# Shaping a nanobody against an Arm DNA-binding domain

The target is an Arm DNA-binding domain-containing protein from Gammaproteobacteria.

Target sequence: MPLSDTAARQAKFTGKQQKLSDEKGLFLLITSSGKYWRLKFRFGGKEKVLALGVYPEVSLKDARVKREEARRLMASIQVLPESRAR

Starting nanobody, numbered sequentially rather than by an antibody scheme: QVQLVETGGGLVQAGGSLRLSCAASGRTSIINAMAWFRQAPGTEREFVALIKWNGGTDYADSVKGRFVISRDNDKNMAYLQMNSLKSEDTAIYYCGASVGTDDEFLRYPLFYQYWGQGTQVTVSS

Computed backbone of the complex, before any changes:
């Protein structure tokens, strides 16, 4: 279920970190220090997290644009894995 | 929010040295890494060096052994000591700060949320 701008604006830290999910791995992380756009994706068989910005400096619309840029970059560097063992 | 200001750029002869400084101000406690990138005309912004909050560093192959990144945690400063400069090091150098990207992706400028205005480094023959 996609995140709404209203939900992003109204979310408050309640003593525990909270994630408000959008689509395609984008979520807003609610912490005591602020609200942070994160992108969750799989890379090399592991889940990884990218920082895309800080709400409201980066709007929901802009975070979605950054998500698409990050997804394209990740696709371009996820070539067949020839280095593995470590 | 975080502001970054670079200083220390200039004109230097090949073989010479420069030291760049990046001062961070504002909510600096959210920064997990600081880095230097550079951009020459007609190119994309290229990774140079990074330093993580825990002190770990990484370098582009083209600068290893010549450049040293360091950090003063008390002053929220990052430094780039550039030695044995070459004409191909000529570029605008940008300081960037990241707020939560996993280590293996810190070489990509897309994952830096805060940037300085850049400082020109020109290496003459």
């Amino acid at each position: 279920m996609p995140l709404s701008d209203t939900a992003a604006r109204q979310a408050k830290f309640t003593g525990k970190q909270q994630k408000l999910s959008d689509e395609k791995g984008l979520f807003l992380l609610i912490t005591s220090s602020g609200k942070y756009w994160r992108l969750k994706f799989r890379f090399g068989g592991k889940e990884k997290v990218l920082a895309l910005g800080v709400y409201p400096e980066v709007s929901l619309k802009d975070a979605r644009v950054k998500r698409e840029e990050a997804r394209r970059l990740m696709a371009s560097i996820q070539v067949l894995p020839e280095s593995r063992a470590r | 929010q975080v502001q970054l200001v670079e200083t220390g750029g200039g004109l230097v002869q090949a073989g010479g040295s420069l030291r760049l400084s990046c001062a961070a101000s504002g909510r600096t406690s959210i920064i997990n890494a600081m880095a230097w990138f550079r951009q020459a005309p007609g190119t994309e912004r290229e990774f140079v060096a990074l330093i993580k909050w825990n002190g770990g560093t990484d370098y582009a192959d083209s600068v290893k052994g010549r450049f040293v990144i360091s950090r003063d945690n008390d002053k929220n400063m990052a430094y780039l000591q550039m030695n044995s400069l070459k004409s191909e090091d000529t570029a605008i150098y940008y300081c960037g700060a990241s707020v939560g990207t996993d280590d293996e992706f810190l070489r990509y400028p897309l994952f830096y949320q805060y940037w300085g205005q850049g400082t020109q480094v020109t290496v003459s023959s």

Every structure and every effect on binding described here is a computed prediction, not a measurement.

## The middle of CDR3

The first variant, F105S, is predicted to bind far more loosely than its parent sequence, the starting nanobody. Phe105 sits in the binder's third complementarity-determining region (CDR3), where its ring rests against the target's Phe41, Phe43, Lys48, Leu50 and Met74. With serine there, the nanobody has no reliable placement on the target. A small polar side chain probably cannot cover such a greasy patch, and the substitution is dropped.

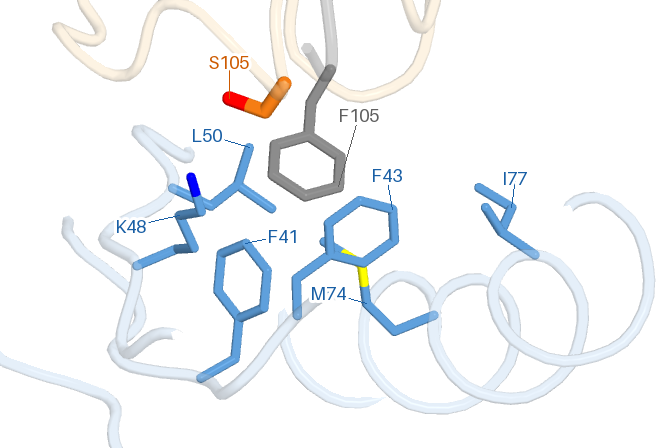
F105S beside target Phe41, Phe43, Leu50 and Met74, with the old side chain in gray, the new one in orange and target residues in blue. In every panel, a dashed line is a polar contact in that particular model; the text counts only contacts that most of the models share.

G100N+D103I, also in CDR3, is predicted to outperform the parent sequence. The binder's Gly100 only brushes the target, whereas Asn100 lies against target Leu50 and Ala51 and hydrogen bonds to the Ala51 backbone. Binder position 103 makes no lasting contact as either aspartate or isoleucine. Elsewhere, the binder's Asp102 gains a salt bridge to target Lys48 and its Leu110 reaches target Lys66, while its Thr101 lets go of Leu50 and Ala51 and its Arg27 loses a bond to the target's Ser33 backbone.

Asn100 appears to take over from Thr101, with an amide well suited to pairing with the backbone of a strand. The two substitutions arrive together, however, so neither can claim the gain alone. Both are carried forward in the new parent sequence.

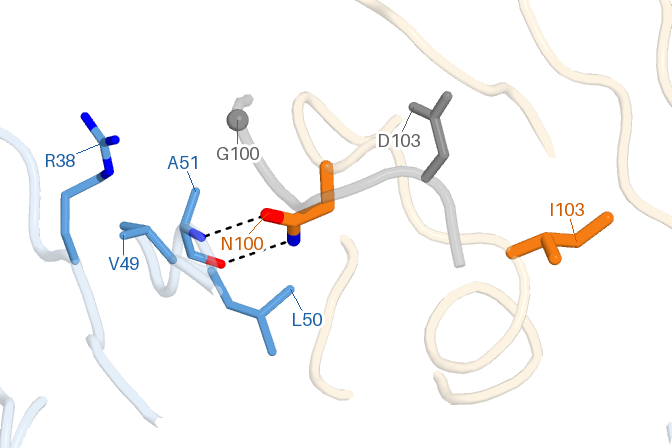
G100N+D103I with target Arg38, Val49, Leu50 and Ala51.

## Along the target's Leu50 strand

E104D+F111Y behaves as a compromised binder in the prediction. The binder's Asp104 keeps the contact that glutamate makes with target Phe43, and adds one with Arg86 and a salt bridge to Lys48. But where binder Phe111 nestles among the target's strand residues Leu50 and Leu52 and helix residues Ala70 and Leu73, Tyr111 only grazes Leu50. The binder's Asn100 and Phe105 lose Leu50 as well. The tyrosine hydroxyl may be unwelcome in this nonpolar site, although the pairing leaves the cause open.

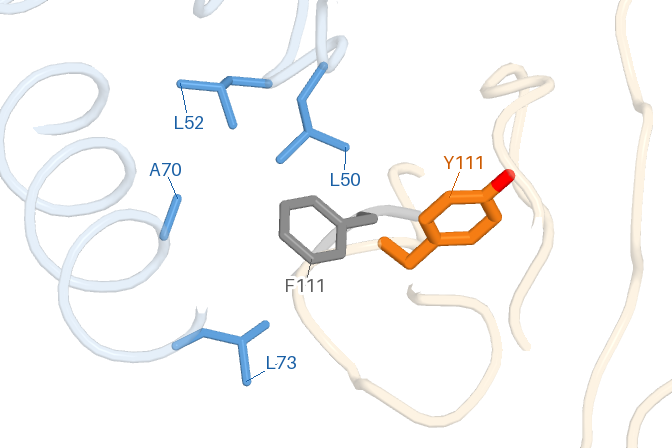
F111Y with target Leu50, Leu52, Ala70 and Leu73.

Introduced into the binder's CDR3, Q113P gives a much lower predicted affinity. Gln113 leans on target Ala51 and hydrogen bonds to its backbone, while Pro113 manages only a glancing contact with target Gly53. Proline has no polar side chain to make that bond, and its ring restricts the loop's backbone. Either effect could contribute to the loss.

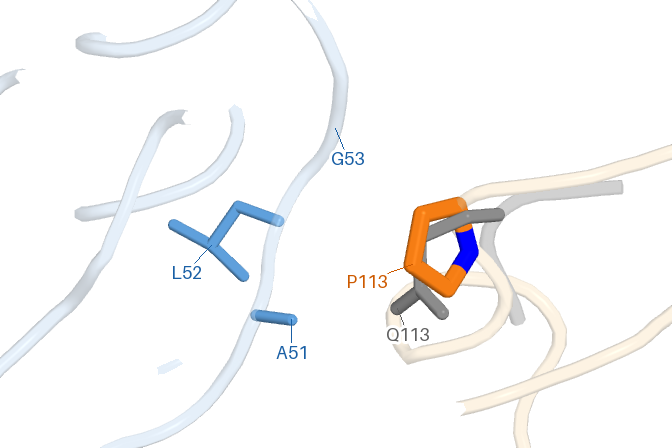
Q113P with target Ala51, Leu52 and Gly53.

Versus the parent sequence, E104I+F111V is expected to bind about equally well. Of the target residues surrounding the binder's Phe111, the smaller valine keeps only Leu50. Meanwhile, binder Ile104 holds on to target Phe43 and adds Ile77, binder Leu110 picks up target Leu52, and binder Phe105 trades target Leu50 for Ile77. These new nonpolar contacts may make up for the missing ring. With no clear gain, the parent sequence remains G100N+D103I.

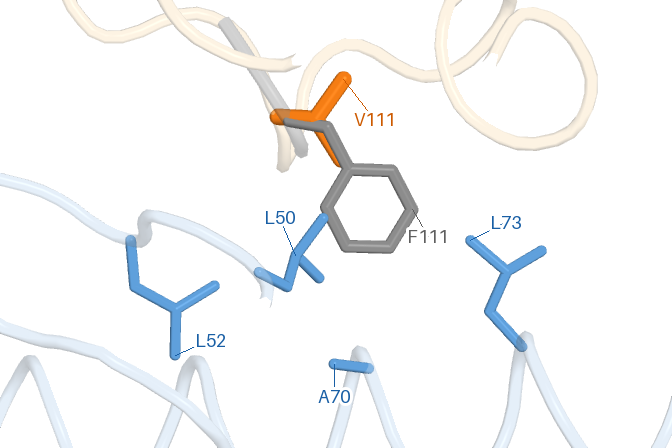
F111V with target Leu50, Leu52, Ala70 and Leu73.

## The face of the target's helix

Y108R is predicted to bind more loosely than the parent sequence. Tyr108, in the binder's CDR3, lies across Leu73 and Ile77, which sit on neighboring turns of the target's helix. Arginine keeps Leu73 and forms a salt bridge with target Glu69, but gives up Ile77. The binder's Phe111 also loses Leu73, and its Arg27 loses a hydrogen bond to target Tyr36. The added charge pair apparently does not repay the lost nonpolar cover.

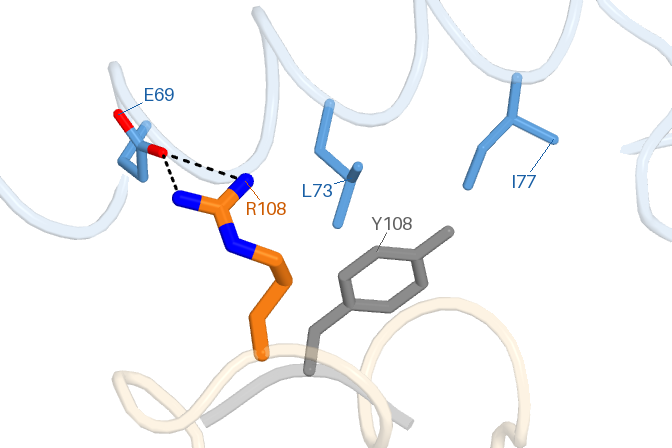
Y108R with target Glu69, Leu73 and Ile77.

R27L+Y108I underperforms the parent sequence in the modelling. In the binder's CDR1, leucine cannot make the hydrogen bond that Arg27 gives to target Tyr36, and it finds no other steady partner. In CDR3, Ile108 only skims target Leu73 and Ile77, and binder Phe111 again loses Leu73. Both substitutions cost contacts, so either or both could be responsible.

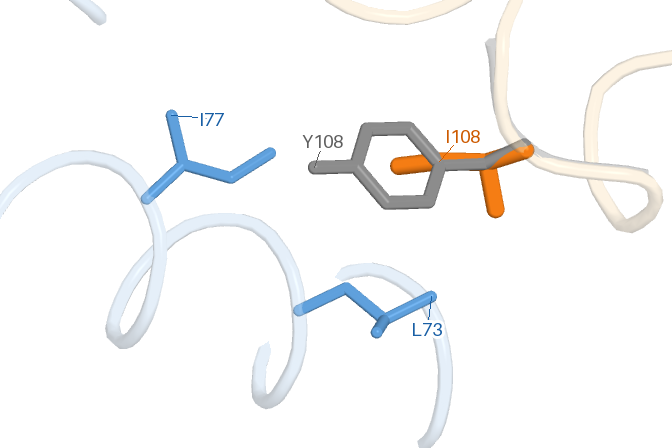
Y108I with target Leu73 and Ile77.

L110P is modelled as a severely compromised binder. The binder's Leu110 sits against Lys66, Glu69 and Ala70 on the target's helix, and with proline in its place no convincing complex emerges. Lysine and glutamate have nonpolar stems that a leucine can rest on. Proline probably lacks the reach to do the same, and it may distort CDR3 right beside Phe111.

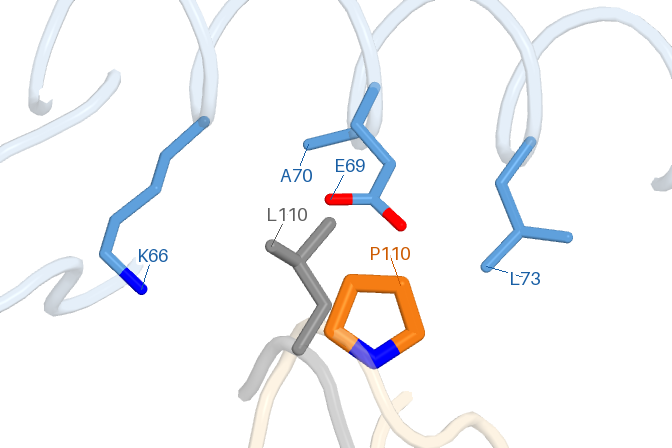
L110P with target Lys66, Glu69, Ala70 and Leu73.

## Binder position 100 and CDR2

With N100E, the nanobody's predicted affinity falls steeply. The parent's Asn100 fits against target Leu50 and Ala51 and bonds to the Ala51 backbone, but the glutamate variant cannot be placed with confidence. Glutamate is longer and negatively charged, and its carboxylate cannot donate a hydrogen bond as an amide can. It is plausibly a poor fit so close to the strand.

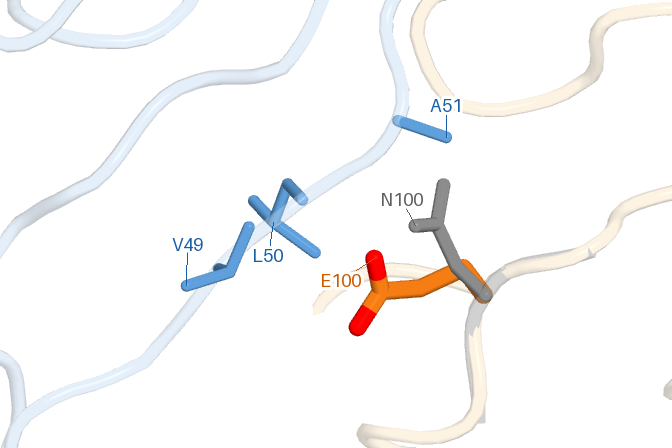
N100E, laid onto the parent's pose, with target Val49, Leu50 and Ala51.

Compared with the parent sequence, G56D is predicted to bind about as well. This position in the binder's CDR2 makes no sustained contact with the target as glycine or as aspartate, which probably explains why it tolerates a new charge. The binder's Phe105 gains a contact with target Ile77, to no evident benefit, and the substitution is not kept.

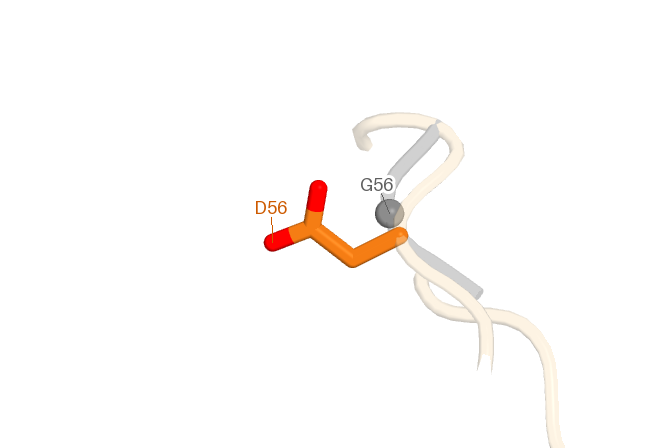
G56D, with no target residue near enough to be drawn.

## The nonpolar surface between helix and strands

Y108M is expected to bind far more loosely than the parent sequence. Once the binder's Tyr108 is gone from target Leu73 and Ile77, the prediction yields no dependable binding arrangement. Methionine is hydrophobic, but its narrow, flexible chain may be a poor stand-in for a broad, rigid ring lying across a helix.

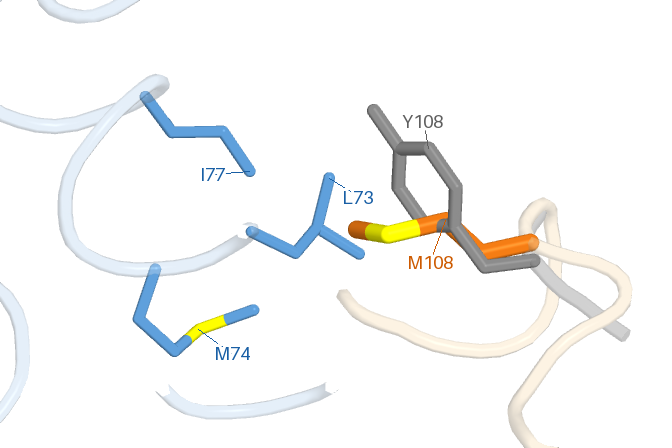
Y108M with target Leu73, Met74 and Ile77.

Y108L is computed to underperform the parent sequence by a wide margin. The binder's Leu108 hardly reaches target Leu73 and Ile77, and its Phe111 comes away from target Leu52, Ala70 and Leu73. Arginine, isoleucine and leucine at position 108 all coincide with Phe111 losing Leu73. This suggests that the tyrosine both covers the helix and helps seat the nearby phenylalanine.

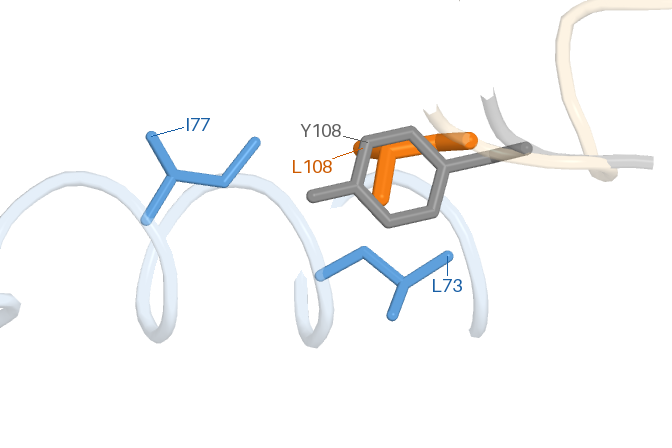
Y108L with target Leu73 and Ile77.

R27K+F105L behaves as a weaker binder in the modelling. The binder's Lys27 keeps a positive charge but loses the hydrogen bond to target Tyr36. Its Leu105 makes only faint contact with target Phe41, Leu50 and Ile77, at a site where phenylalanine is well seated, and its Phe111 loses target Leu52. Leucine may be too short or the wrong shape for the patch, though the change in CDR1 could also account for the decline.

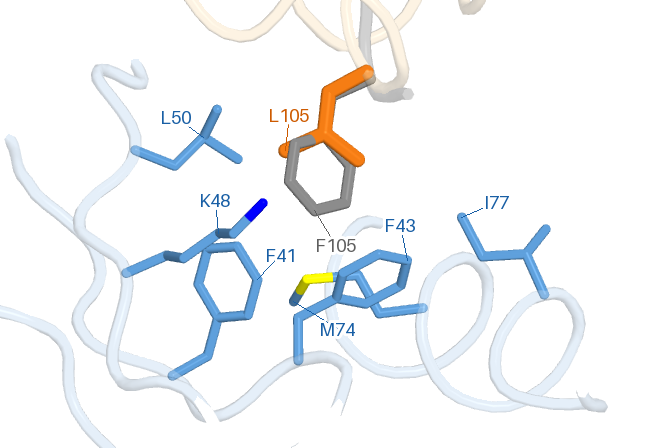
F105L with target Phe41, Phe43, Leu50, Met74 and Ile77.

Placed in the binder, L110F leaves the predicted affinity badly compromised. Locally the ring seems to do well, keeping target Lys66, Glu69 and Ala70 and adding Leu73. The losses lie further along the loop, where binder Phe111 leaves target Leu52 and Ala70, and binder Gln113 loses its bond to the target's Ala51 backbone. The bulkier side chain probably wins its extra contact by displacing its neighbors.

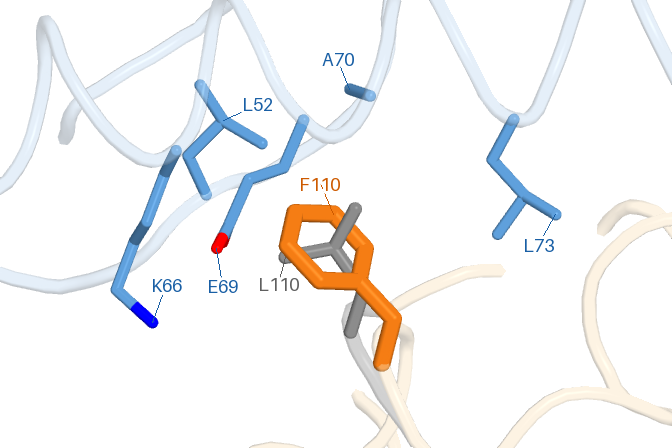
L110F with target Leu52, Lys66, Glu69, Ala70 and Leu73.

Against the parent sequence, N100M is predicted to bind far worse. It removes the binder amide that bonds to the backbone of target Ala51, and no well-defined complex results. Methionine is uncharged, so charge cannot be the common reason that it and glutamate both fare poorly here. Both are longer than asparagine and lack its side-chain hydrogen bond donor, which points to a preference for a short amide.

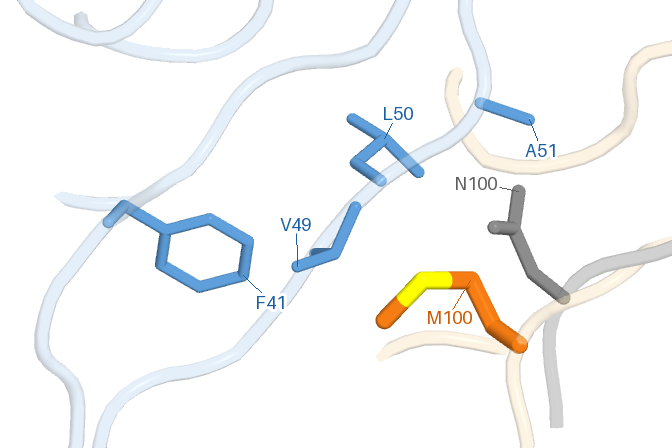
N100M with target Phe41, Val49, Leu50 and Ala51.

F105M is predicted to bind more tightly than the parent sequence. The binder's Met105 keeps the contacts with target Phe41, Phe43, Leu50 and Met74 and drops the one with Lys48, so contacts alone do not explain the gain. One possibility is that a long, unbranched side chain molds itself to this patch better than a rigid ring, while reaching farther than serine or leucine. F105M joins G100N+D103I in the parent sequence.

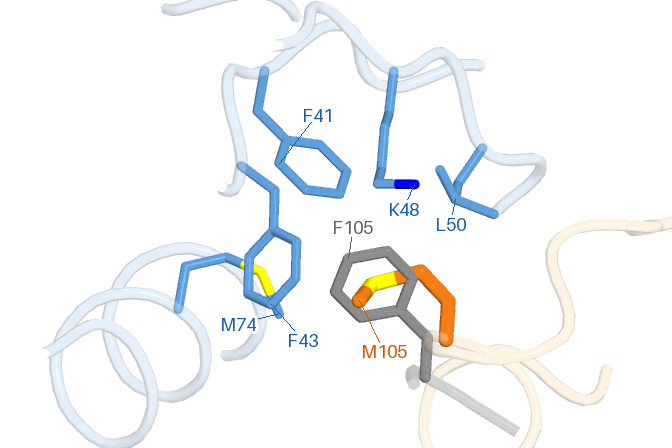
F105M with target Phe41, Phe43, Lys48, Leu50 and Met74.

## From target Lys48 to Val54

Q113N falls far short of the updated parent sequence in the prediction. The binder's Gln113 hydrogen bonds to the backbone of target Ala51, whereas Asn113 just brushes Ala51, Leu52 and Gly53. Asparagine offers the same amide on a chain one carbon shorter, so reach is the likely problem. Taken with Q113P, this suggests that the bond itself matters, beyond any strain a proline brings.

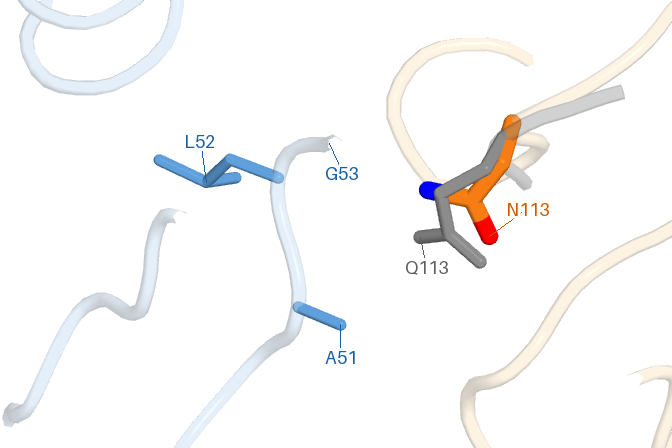
Q113N with target Ala51, Leu52 and Gly53.

D102E+F111T is modelled as a much poorer binder than the parent sequence. The binder's Glu102 loses the salt bridge that aspartate makes with target Lys48, despite carrying the same charge. Its Thr111 has only slight contact with Leu50, where Phe111 engages target Leu50, Leu52, Ala70 and Met74. The nanobody also shifts, taking its Met105 off target Phe43 and its Leu110 off target Lys66. A charge pair and a nonpolar anchor are disrupted at once, and their shares of the loss cannot be separated.

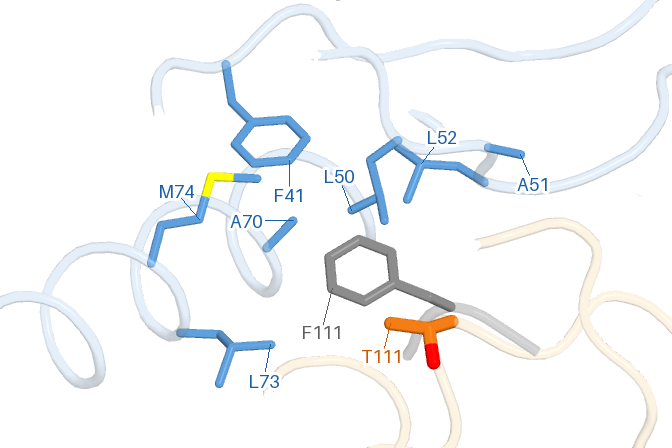
F111T with target Leu50, Leu52, Ala70 and Met74.

Introduced into CDR3, V99M improves the predicted affinity. The binder's Val99 scarcely reaches target Ala51, while Met99 stretches across target Tyr36, Ala51, Gly53 and Val54. Target Glu57 also gains hydrogen bonds from the binder's Tyr114 and from the backbone of its framework residue Gln1, although binder Leu110 loses target Lys66 and binder Phe111 loses target Leu52. The longer side chain probably helps by covering strand surface that valine leaves open, and the substitution is kept.

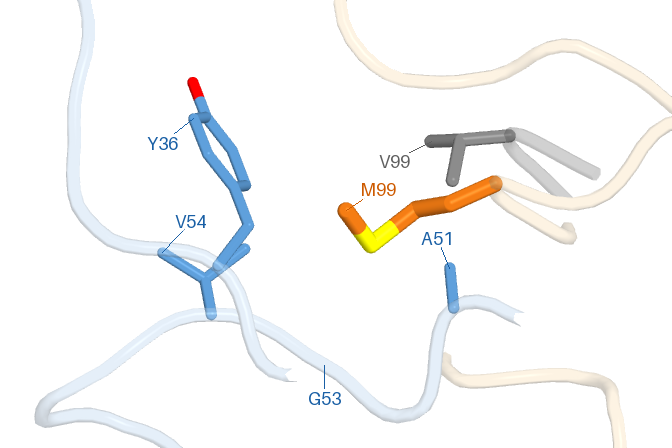
V99M with target Tyr36, Ala51, Gly53 and Val54.

## The whole interface

The best design overall is V99M+G100N+D103I+F105M, with every substitution in CDR3. Its interface is modelled with confidence, and it is predicted to bind far better than the starting nanobody.

Final sequence: QVQLVETGGGLVQAGGSLRLSCAASGRTSIINAMAWFRQAPGTEREFVALIKWNGGTDYADSVKGRFVISRDNDKNMAYLQMNSLKSEDTAIYYCGASMNTDIEMLRYPLFYQYWGQGTQVTVSS

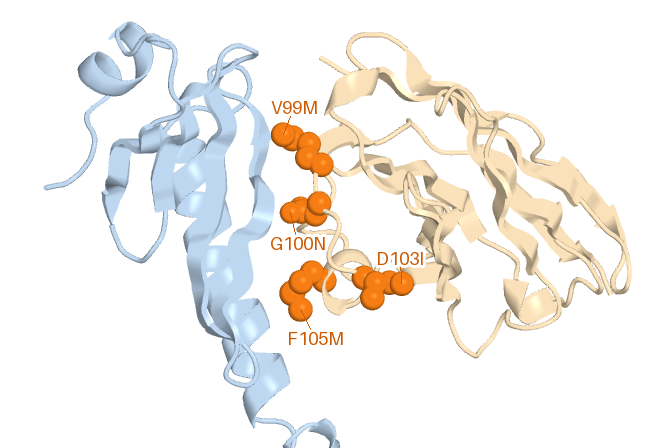
The final complex, with the target in pale blue, the binder in pale orange and side chains that differ from the start as orange spheres.

The predictions favor a binder whose CDR3 covers the target's nonpolar strand and helix surfaces with side chains of particular shapes. Methionine suits binder position 99, near target Tyr36 and Val54, and position 105, against target Phe43, Leu50 and Met74. Along the helix, the binder does best with a tyrosine ring at 108 and a medium-sized leucine at 110. Its Phe111 bridges strand and helix, and that position seems to prefer a nonpolar side chain, though the evidence comes only from paired substitutions.

The favored polar contacts appear to depend on length. The binder's short Asn100 and longer Gln113 each bond to the backbone of target Ala51, and its Asp102 and Glu104 pair with target Lys48, although Glu104 looks replaceable. Binder Arg27 adds hydrogen bonds to target Ser33 and Tyr36, and binder Gln1 and Tyr114 hold target Glu57.

In the binder, the predictions argue against serine at 105, nonaromatic side chains at 108, proline or a bulky ring at 110, longer side chains without an amide at 100, and proline or a shorter amide at 113. More tentatively, they discourage a hydroxyl at 111 and the replacement of Arg27 or Asp102. They favor new contacts that leave the bonds to target Ala51 intact and the helix well covered.